Mutations in an antibody Fv directed at a DUF2087 domain-containing protein

The target is a DUF2087 domain-containing protein from Bacillota: MKNKNLDAFYQKMPFHIHQIPRKQEPRYMILTLAAAQLPDQELSEQELNAILKPMYEDFVELRRYLVDYGLLTRSRDGSCYHVVCPDLN

The starting Fv, whose heavy (HC) and light (LC) chains are each numbered sequentially, is: VH: QVQLVQSGAEVKKPGASVKVSCKASGYTFTDHNINWMRQAPGQGLEWMGWIVPRSGLTTYADKFQGRVTFTLDTSISTAYMELSRLRSDDTAVYYCARLFNHPRSKYIDKWGQGTLVTVSS VL: DVVMTQSPLSLPVTLGQPASISCRSSQSLLLRKGIYYLHWYLQKPGQSPQLLIYLASNRAWGVPDRFSGSGSGTDFTLKISRVEAEDVGVYYCMQTLGLTHTFGQGTKLEIK

Predicted structure:
Amino acid sequence: MKNKNLDAFYQKMPFHIHQIPRKQEPRYMILTLAAAQLPDQELSEQELNAILKPMYEDFVELRRYLVDYGLLTRSRDGSCYHVVCPDLN
Amino acid sequence: QVQLVQSGAEVKKPGASVKVSCKASGYTFTDHNINWMRQAPGQGLEWMGWIVPRSGLTTYADKFQGRVTFTLDTSISTAYMELSRLRSDDTAVYYCARLFNHPRSKYIDKWGQGTLVTVSS
Amino acid sequence: DVVMTQSPLSLPVTLGQPASISCRSSQSLLLRKGIYYLHWYLQKPGQSPQLLIYLASNRAWGVPDRFSGSGSGTDFTLKISRVEAEDVGVYYCMQTLGLTHTFGQGTKLEIK
């Protein structure tokens, strides 16, 4: 089953977000796809930004959404990040 | 010790709005999300949505989209829930709760005492 | 939304006997390897809910060891090895994996 509702918002290969959706459900879906691209390891902010930059023009906005939705955890001082993403089966 | 203290009981007429406050203490308010739930008399728990204190980002359950608004005053560590266009079936106890959020751990760990909102003509 | 279904909805139990409550989800609650975003709460009469079990099997601080949680995927169980009078109330399962969070219908535990 194709997810036609999301096709306008991103491309799969290489992964890139054209636009973060305004509605909460498609927004969460796009963010979950972005989180799935992250390695399952602790990252510095610099390392994380380097991975996010090719994903979306405003990678700071993308990072903020990932943290806000709980798809990415951030240490109290913002020095370390770790992805929180469901297994995709 | 973590505490969430809610505002007192309210009686409203159909069509009015209600705003419930939830004051947090015993932790850094911006570290964890606030969830809102309600429970009609004799019924189960119903999730209404959550708010992220650091950014103000909200998520609402579909049933309440368009009628509920979550807001914050971070200077006093307080969250607010406003429900508009009240109906008699909005009569319930309303709860705020802290969503503990830590790497690979996301669950509600502390609840407010509840606020009874009664909607009657 | 993820639908959470509890059974039984009413559970009369004799003091000192075991009790078991089932919770099923409409989709897997697996975050990753052994971590399930399924939690159990108890609402005693006249009180706010309180956390019993988080992440399927972890007892919250201060919860007696007669309470245990188990399960995986879509099927989860809360067990009380020996029911005490203070265990009376309504038990809820809750999922926090999705964008929206959902509760089961509740299981009312009563002493016969």

All structures, and all effects on binding drawn from their interfaces, are computed rather than measured.

The HC p.Trp50Asn + p.Arg104Thr variant is predicted to engage the target about as strongly as the starting design. HC Trp50 no longer rests against target Tyr69, and HC Arg104 gives up a salt bridge to target Asp40 and a hydrogen bond to His82. The pose shifts and HC Thr59 gains a hydrogen bond to target Gln24, which may offset these losses. The starting design remains the current lead.

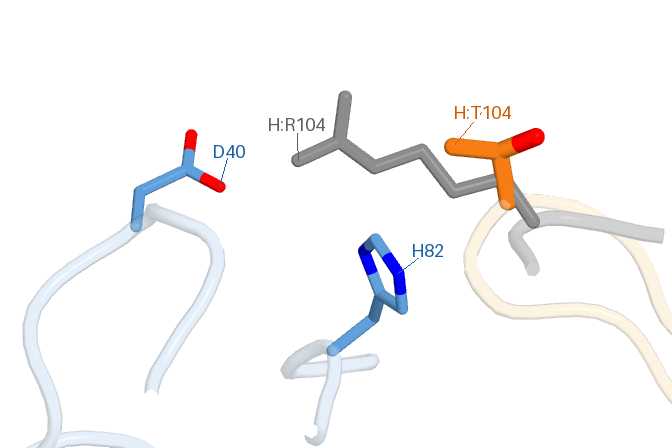
HC p.Arg104Thr near target Asp40 and His82, with the old side chain gray, the new one orange and target residues blue. Dashes in these pictures mark polar contacts in a single prediction; a bond that most other predictions lack is treated as absent in the text.

Introducing HC p.Lys106Arg + LC p.Tyr37Phe is expected to raise binding. HC Arg106 grazes target Tyr28, Tyr69, Gly70 and Val84, where lysine reaches only Tyr69. LC Phe37 packs against target Val84, which tyrosine merely brushes, and a ring without a hydroxyl may better suit this nonpolar side chain. Either mutation could be responsible, and both enter the current lead.

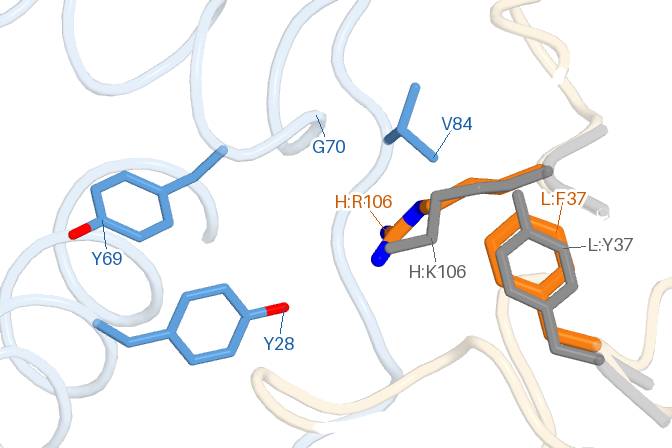
HC p.Lys106Arg + LC p.Tyr37Phe with target Tyr28, Tyr69, Gly70 and Val84.

With HC p.Leu57Tyr + LC p.Leu31Val + LC p.Leu99Lys, predicted binding weakens sharply. In the current lead, HC Leu57 lies against target Tyr65, Asp68 and Tyr69, LC Leu31 against target Val84 and Cys85, and LC Leu99 against target Gln24, Glu25, Tyr28 and Tyr69. The variant cannot be placed reliably and is discarded, so disrupted hydrophobic packing is only an inference.

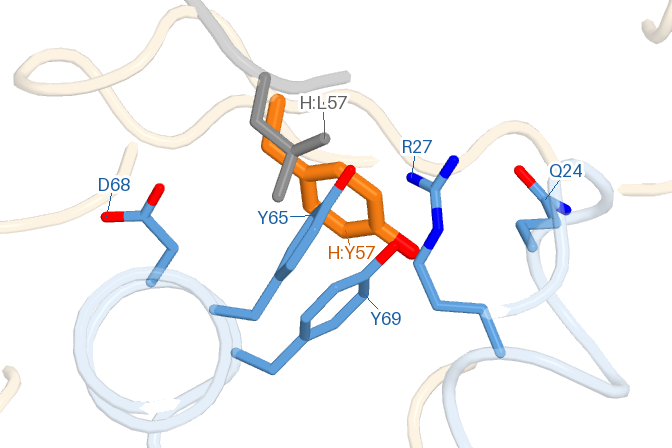
HC p.Leu57Tyr overlaid on the earlier pose, near target Tyr65, Asp68 and Tyr69.

Our model suggests that HC p.Val52Lys + p.Arg54Phe + p.Thr59Gln greatly hinders recognition. Target Asp68 stands to lose packing from HC Val52 and a salt bridge from HC Arg54, while HC Thr59 only skims target Gln24 and Tyr69. No dependable pose shows what the replacements do, and none is kept.

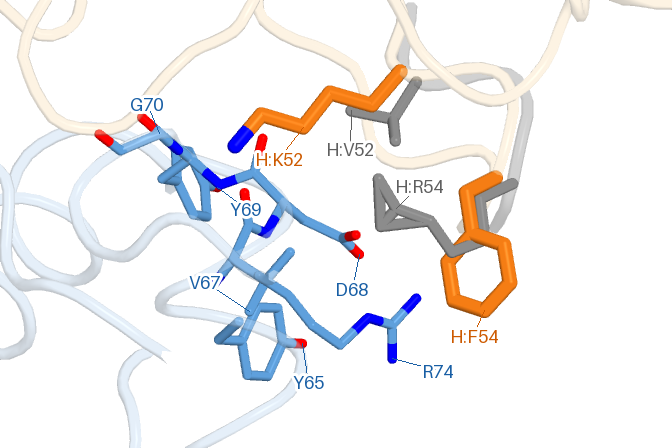
HC p.Val52Lys + p.Arg54Phe overlaid on the earlier pose, around target Asp68, Tyr69 and Arg74.

For the HC p.Leu57Phe + LC p.Leu99His variant, the modelled interface binds far worse, and the current lead stands. Both leucines contact target Tyr69 and neighboring helical residues. Flat rings may fit this surface less well than branched aliphatic chains, although the variant's placement is too uncertain to confirm this.

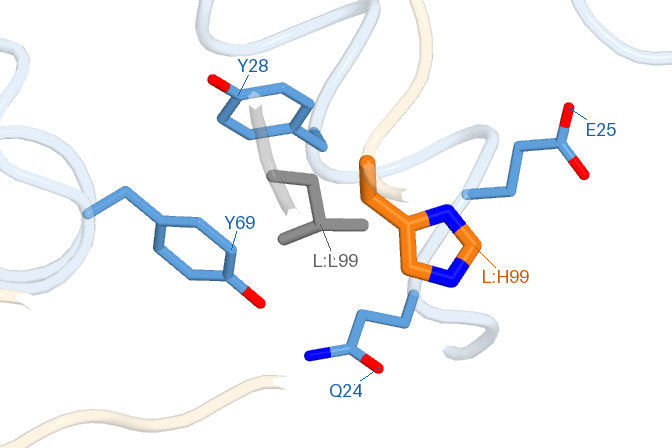
LC p.Leu99His with target Gln24, Glu25, Tyr28 and Tyr69.

The HC p.Thr59His + p.His102Gln variant is predicted to engage the target less strongly than the current lead. HC His59 packs against and hydrogen bonds to target Gln24, whose backbone partner switches from HC Tyr60 to HC Thr58, and HC Leu57 leaves target Tyr65. This rearrangement may cost more than the new bond provides. HC position 102 grazes target Thr73 either way, and neither mutation is retained.

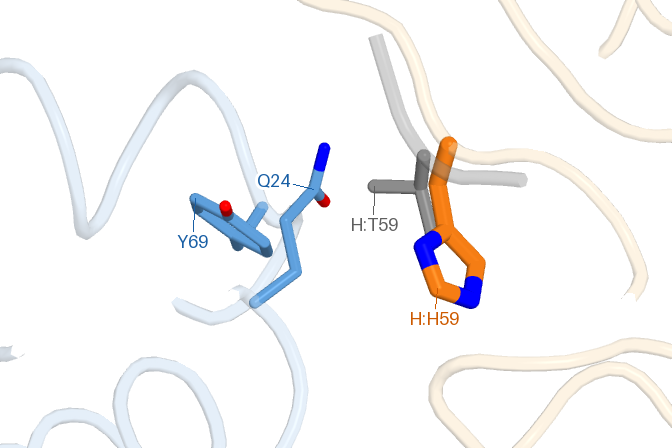
HC p.Thr59His beside target Gln24 and Tyr69.

Introducing LC p.Leu31Phe + p.Leu99Asp is expected to lower binding severely, and the design is dropped. No trustworthy pose emerges. LC Asp99 would replace nonpolar packing with a negative charge near target Glu25, a plausible penalty, while LC Phe31 might crowd target Val84 and Cys85.

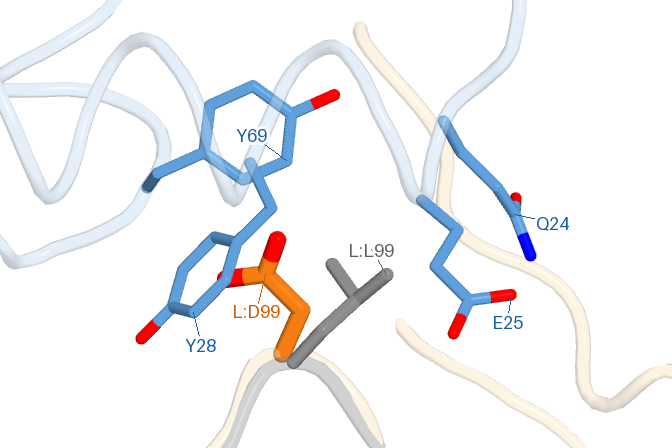
LC p.Leu99Asp overlaid on the earlier pose, near target Gln24, Glu25, Tyr28 and Tyr69.

With HC p.Arg54Asp + p.His102Gly + p.Pro103Asp, predicted binding improves. HC position 54 trades its salt bridge with target Asp68 for a glancing contact with target Arg74. HC Gly102 and Asp103 only brush target Thr73, like their predecessors, and the proline's faint contacts with target Val83 and Val84 disappear. The contacts do not explain the gain. All three mutations join the current lead.

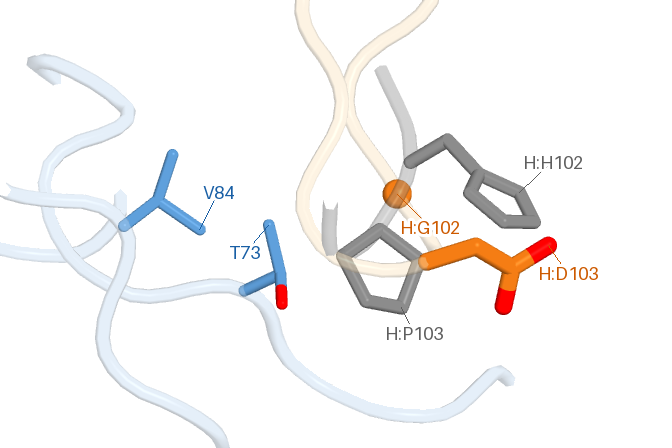
HC p.His102Gly + p.Pro103Asp near target Thr73 and Val84.

Our model suggests that HC p.Arg106Tyr + LC p.Leu30Ser hinders recognition. In the current lead, HC Arg106 hydrogen bonds to the backbone of target Gly70. Tyrosine instead leans on Tyr69 and Gly70, perhaps a poor exchange for that polar contact. LC position 30 moves from grazing target Pro86 to grazing Asp87. Both mutations are set aside.

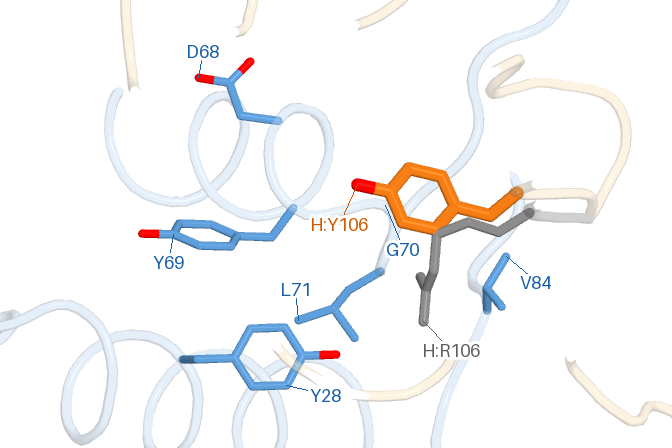
HC p.Arg106Tyr with target Tyr28, Tyr69 and Gly70.

For the HC p.Asp54Gln + HC p.Arg104Ser + LC p.Leu31Met variant, the modelled interface binds worse. HC Ser104, short and neutral, loses the salt bridge to target Asp40 and the packing against His82 and Val84. LC Met31 keeps target Val84 but not Cys85, HC Gln54 has no lasting partner, and HC Arg106 loses its bond to target Gly70. Any of these losses could contribute, and the current lead is unchanged.

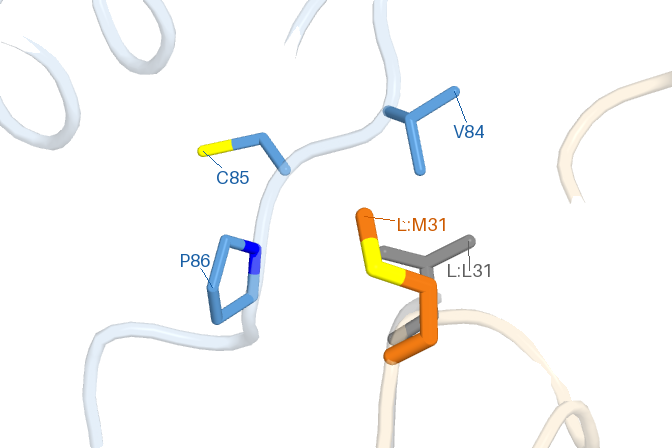
LC p.Leu31Met beside target Val84, Cys85 and Pro86.

The HC p.Ser105Gly + LC p.Leu31His variant is predicted to engage the target less strongly than the current lead and is not kept. LC His31 still covers target Val84 and hydrogen bonds to the Cys85 backbone, where leucine offers packing. HC position 105 makes no consistent contact in either form, but glycine may loosen the loop, since neighboring HC Arg104 stops packing against target His82.

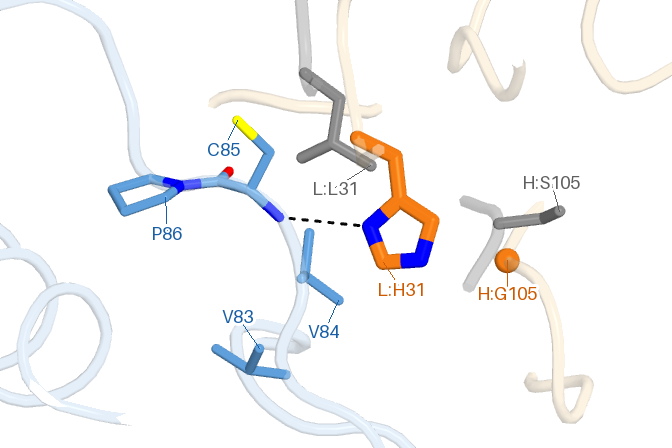
HC p.Ser105Gly + LC p.Leu31His with target Val83 to Pro86.

Introducing HC p.Asn33Tyr + HC p.Thr59Asn + LC p.Gly98Trp is expected to lower binding greatly. Both larger side chains add contacts: HC Tyr33 hydrogen bonds to the backbone of target Val67 and Asp68, and LC Trp98 settles on target Pro86. However, as with histidine at HC position 59, HC Leu57 leaves target Tyr65 and HC Tyr60 loses its bond to target Gln24. That disturbance may outweigh the additions, and the design is rejected.

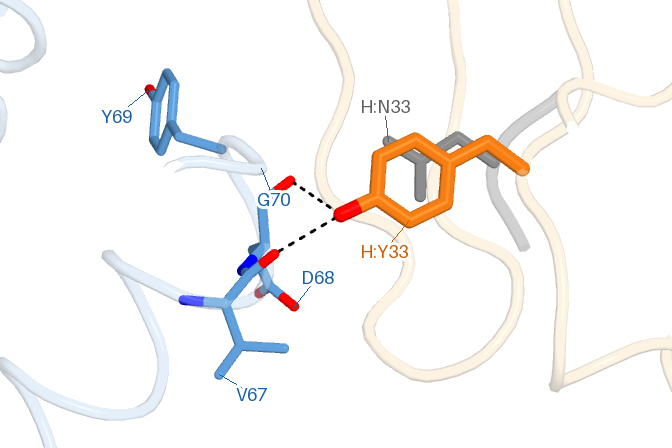
HC p.Asn33Tyr near target Val67 to Gly70.

With HC p.Asp103Tyr + LC p.Thr96Asn, predicted binding improves. Where aspartate only skims target Thr73, HC Tyr103 packs against Thr73 and His82 and hydrogen bonds to His82. HC Arg104 gains a backbone hydrogen bond to target Thr73 and LC Arg32 a salt bridge to target Asp87, although LC Leu97 loses its bond to target Tyr28 and LC Leu99 withdraws from target Gln24 and Glu25. LC position 96 has no stable target contact, so the tyrosine is the likelier cause, though it is not tested alone. Both mutations pass into the current lead.

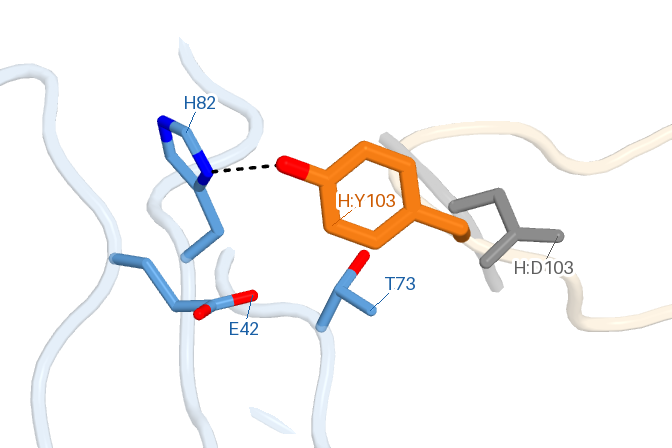
HC p.Asp103Tyr with target Glu42, Thr73 and His82.

Our model suggests that HC p.Arg104Trp + LC p.Arg32Phe + LC p.Leu99Met strongly hinders recognition. Both arginines pair with target Asp40, and LC Arg32 also with target Asp87, which neutral rings cannot replicate. The leucine against target Tyr28 and Tyr69 is replaced too. Without a reliable pose the cause stays uncertain, and the current lead stands.

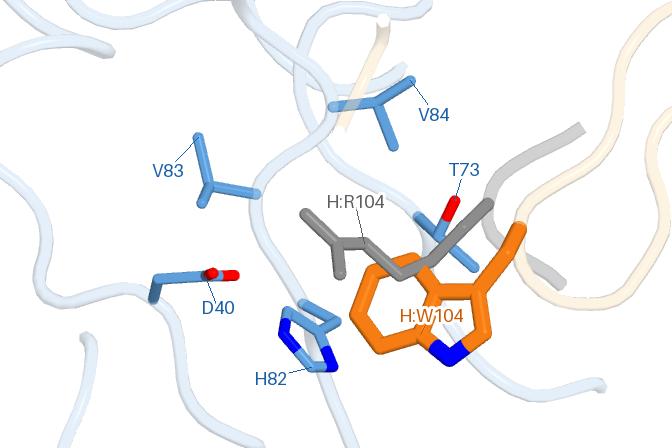
HC p.Arg104Trp overlaid on the earlier pose, near target Asp40, Thr73 and His82.

For the HC p.Arg104Tyr + LC p.Leu97Thr + LC p.Gly98His variant, the modelled interface binds worse. HC Tyr104 preserves packing against target His82 but not the Asp40 salt bridge or the arginine's hydrogen bonds. LC Thr97 exchanges packing against target Pro86 for a backbone bond to Tyr28, which LC His98 only brushes. LC Arg32 also loses target Asp87, so reduced charge pairing may contribute. The design is discarded.

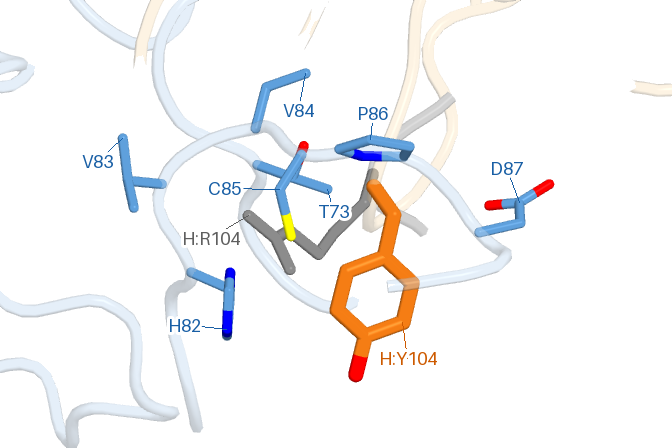
HC p.Arg104Tyr with target Thr73 and His82 to Asp87.

The HC p.Thr59Lys + LC p.Leu97Trp variant is predicted to engage the target far less strongly than the current lead and is dropped. LC Trp97 retains target Pro86 and adds a backbone bond to Tyr28, while HC Lys59 just reaches target Gln24. Despite new hydrogen bonds elsewhere, HC Leu57 and Tyr60 again lose target Tyr65 and Gln24, respectively. The recurrence suggests that longer side chains at HC position 59 displace their neighbors.

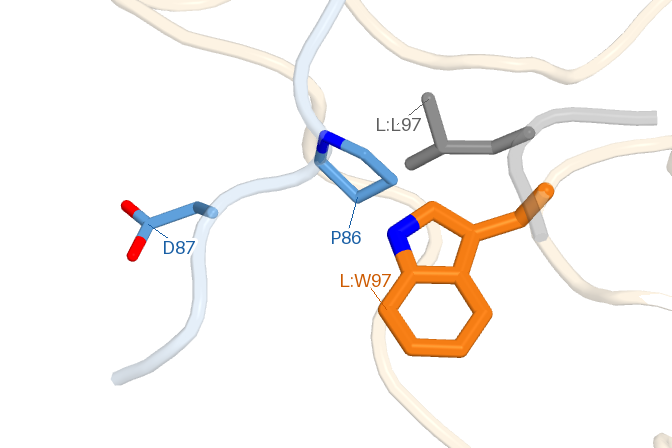
LC p.Leu97Trp beside target Pro86 and Asp87.

Introducing HC p.Tyr103Pro + p.Arg104Tyr is expected to lower binding. HC Pro103 loses target His82 and scarcely meets Thr73. HC Tyr104 packs against target His82 and hydrogen bonds to Asp40, probably a weaker substitute for the arginine's salt bridge and several hydrogen bonds. Neither mutation is adopted.

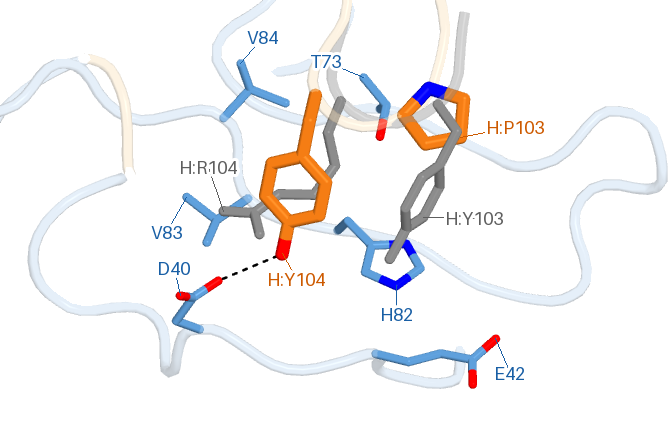
HC p.Tyr103Pro + p.Arg104Tyr near target Asp40, Thr73 and His82.

The best design carries HC p.Arg54Asp + p.His102Gly + p.Pro103Tyr + p.Lys106Arg and LC p.Tyr37Phe + p.Thr96Asn. It is predicted to bind far better than the starting design, with moderate confidence in its interface.

Its sequence is: VH: QVQLVQSGAEVKKPGASVKVSCKASGYTFTDHNINWMRQAPGQGLEWMGWIVPDSGLTTYADKFQGRVTFTLDTSISTAYMELSRLRSDDTAVYYCARLFNGYRSRYIDKWGQGTLVTVSS VL: DVVMTQSPLSLPVTLGQPASISCRSSQSLLLRKGIYFLHWYLQKPGQSPQLLIYLASNRAWGVPDRFSGSGSGTDFTLKISRVEAEDVGVYYCMQNLGLTHTFGQGTKLEIK

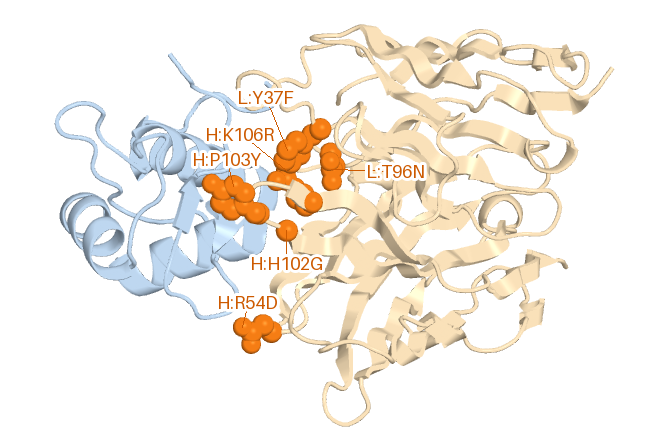
The final complex, with the target pale blue, the binder pale orange and side chains that differ from the start as orange spheres.

Against the target's helices, the predictions favor nonpolar packing, with HC Leu57 on target Tyr65, Asp68 and Tyr69, HC Val52 on target Asp68, and LC Leu99 on target Tyr28 and Tyr69. Target Val84 to Pro86 likewise suits hydrophobic partners, here LC Leu31, Phe37 and Leu97. At target Thr73 and His82 they favor a ring that can hydrogen bond, HC Tyr103. Arginines serve the polar sites: HC Arg104 and LC Arg32 at target Asp40, LC Arg32 at target Asp87, and HC Arg106 at the target Gly70 backbone.

The predictions disfavor aromatic replacements for HC Leu57, any tested replacement for LC Leu31 or Leu99, and longer side chains in place of HC Thr59. Losing HC Arg104 is tolerated only in a design whose pose shifts. Because every design combines mutations, these positional preferences are inferences, and added contacts do not reliably improve predicted binding when existing ones are displaced.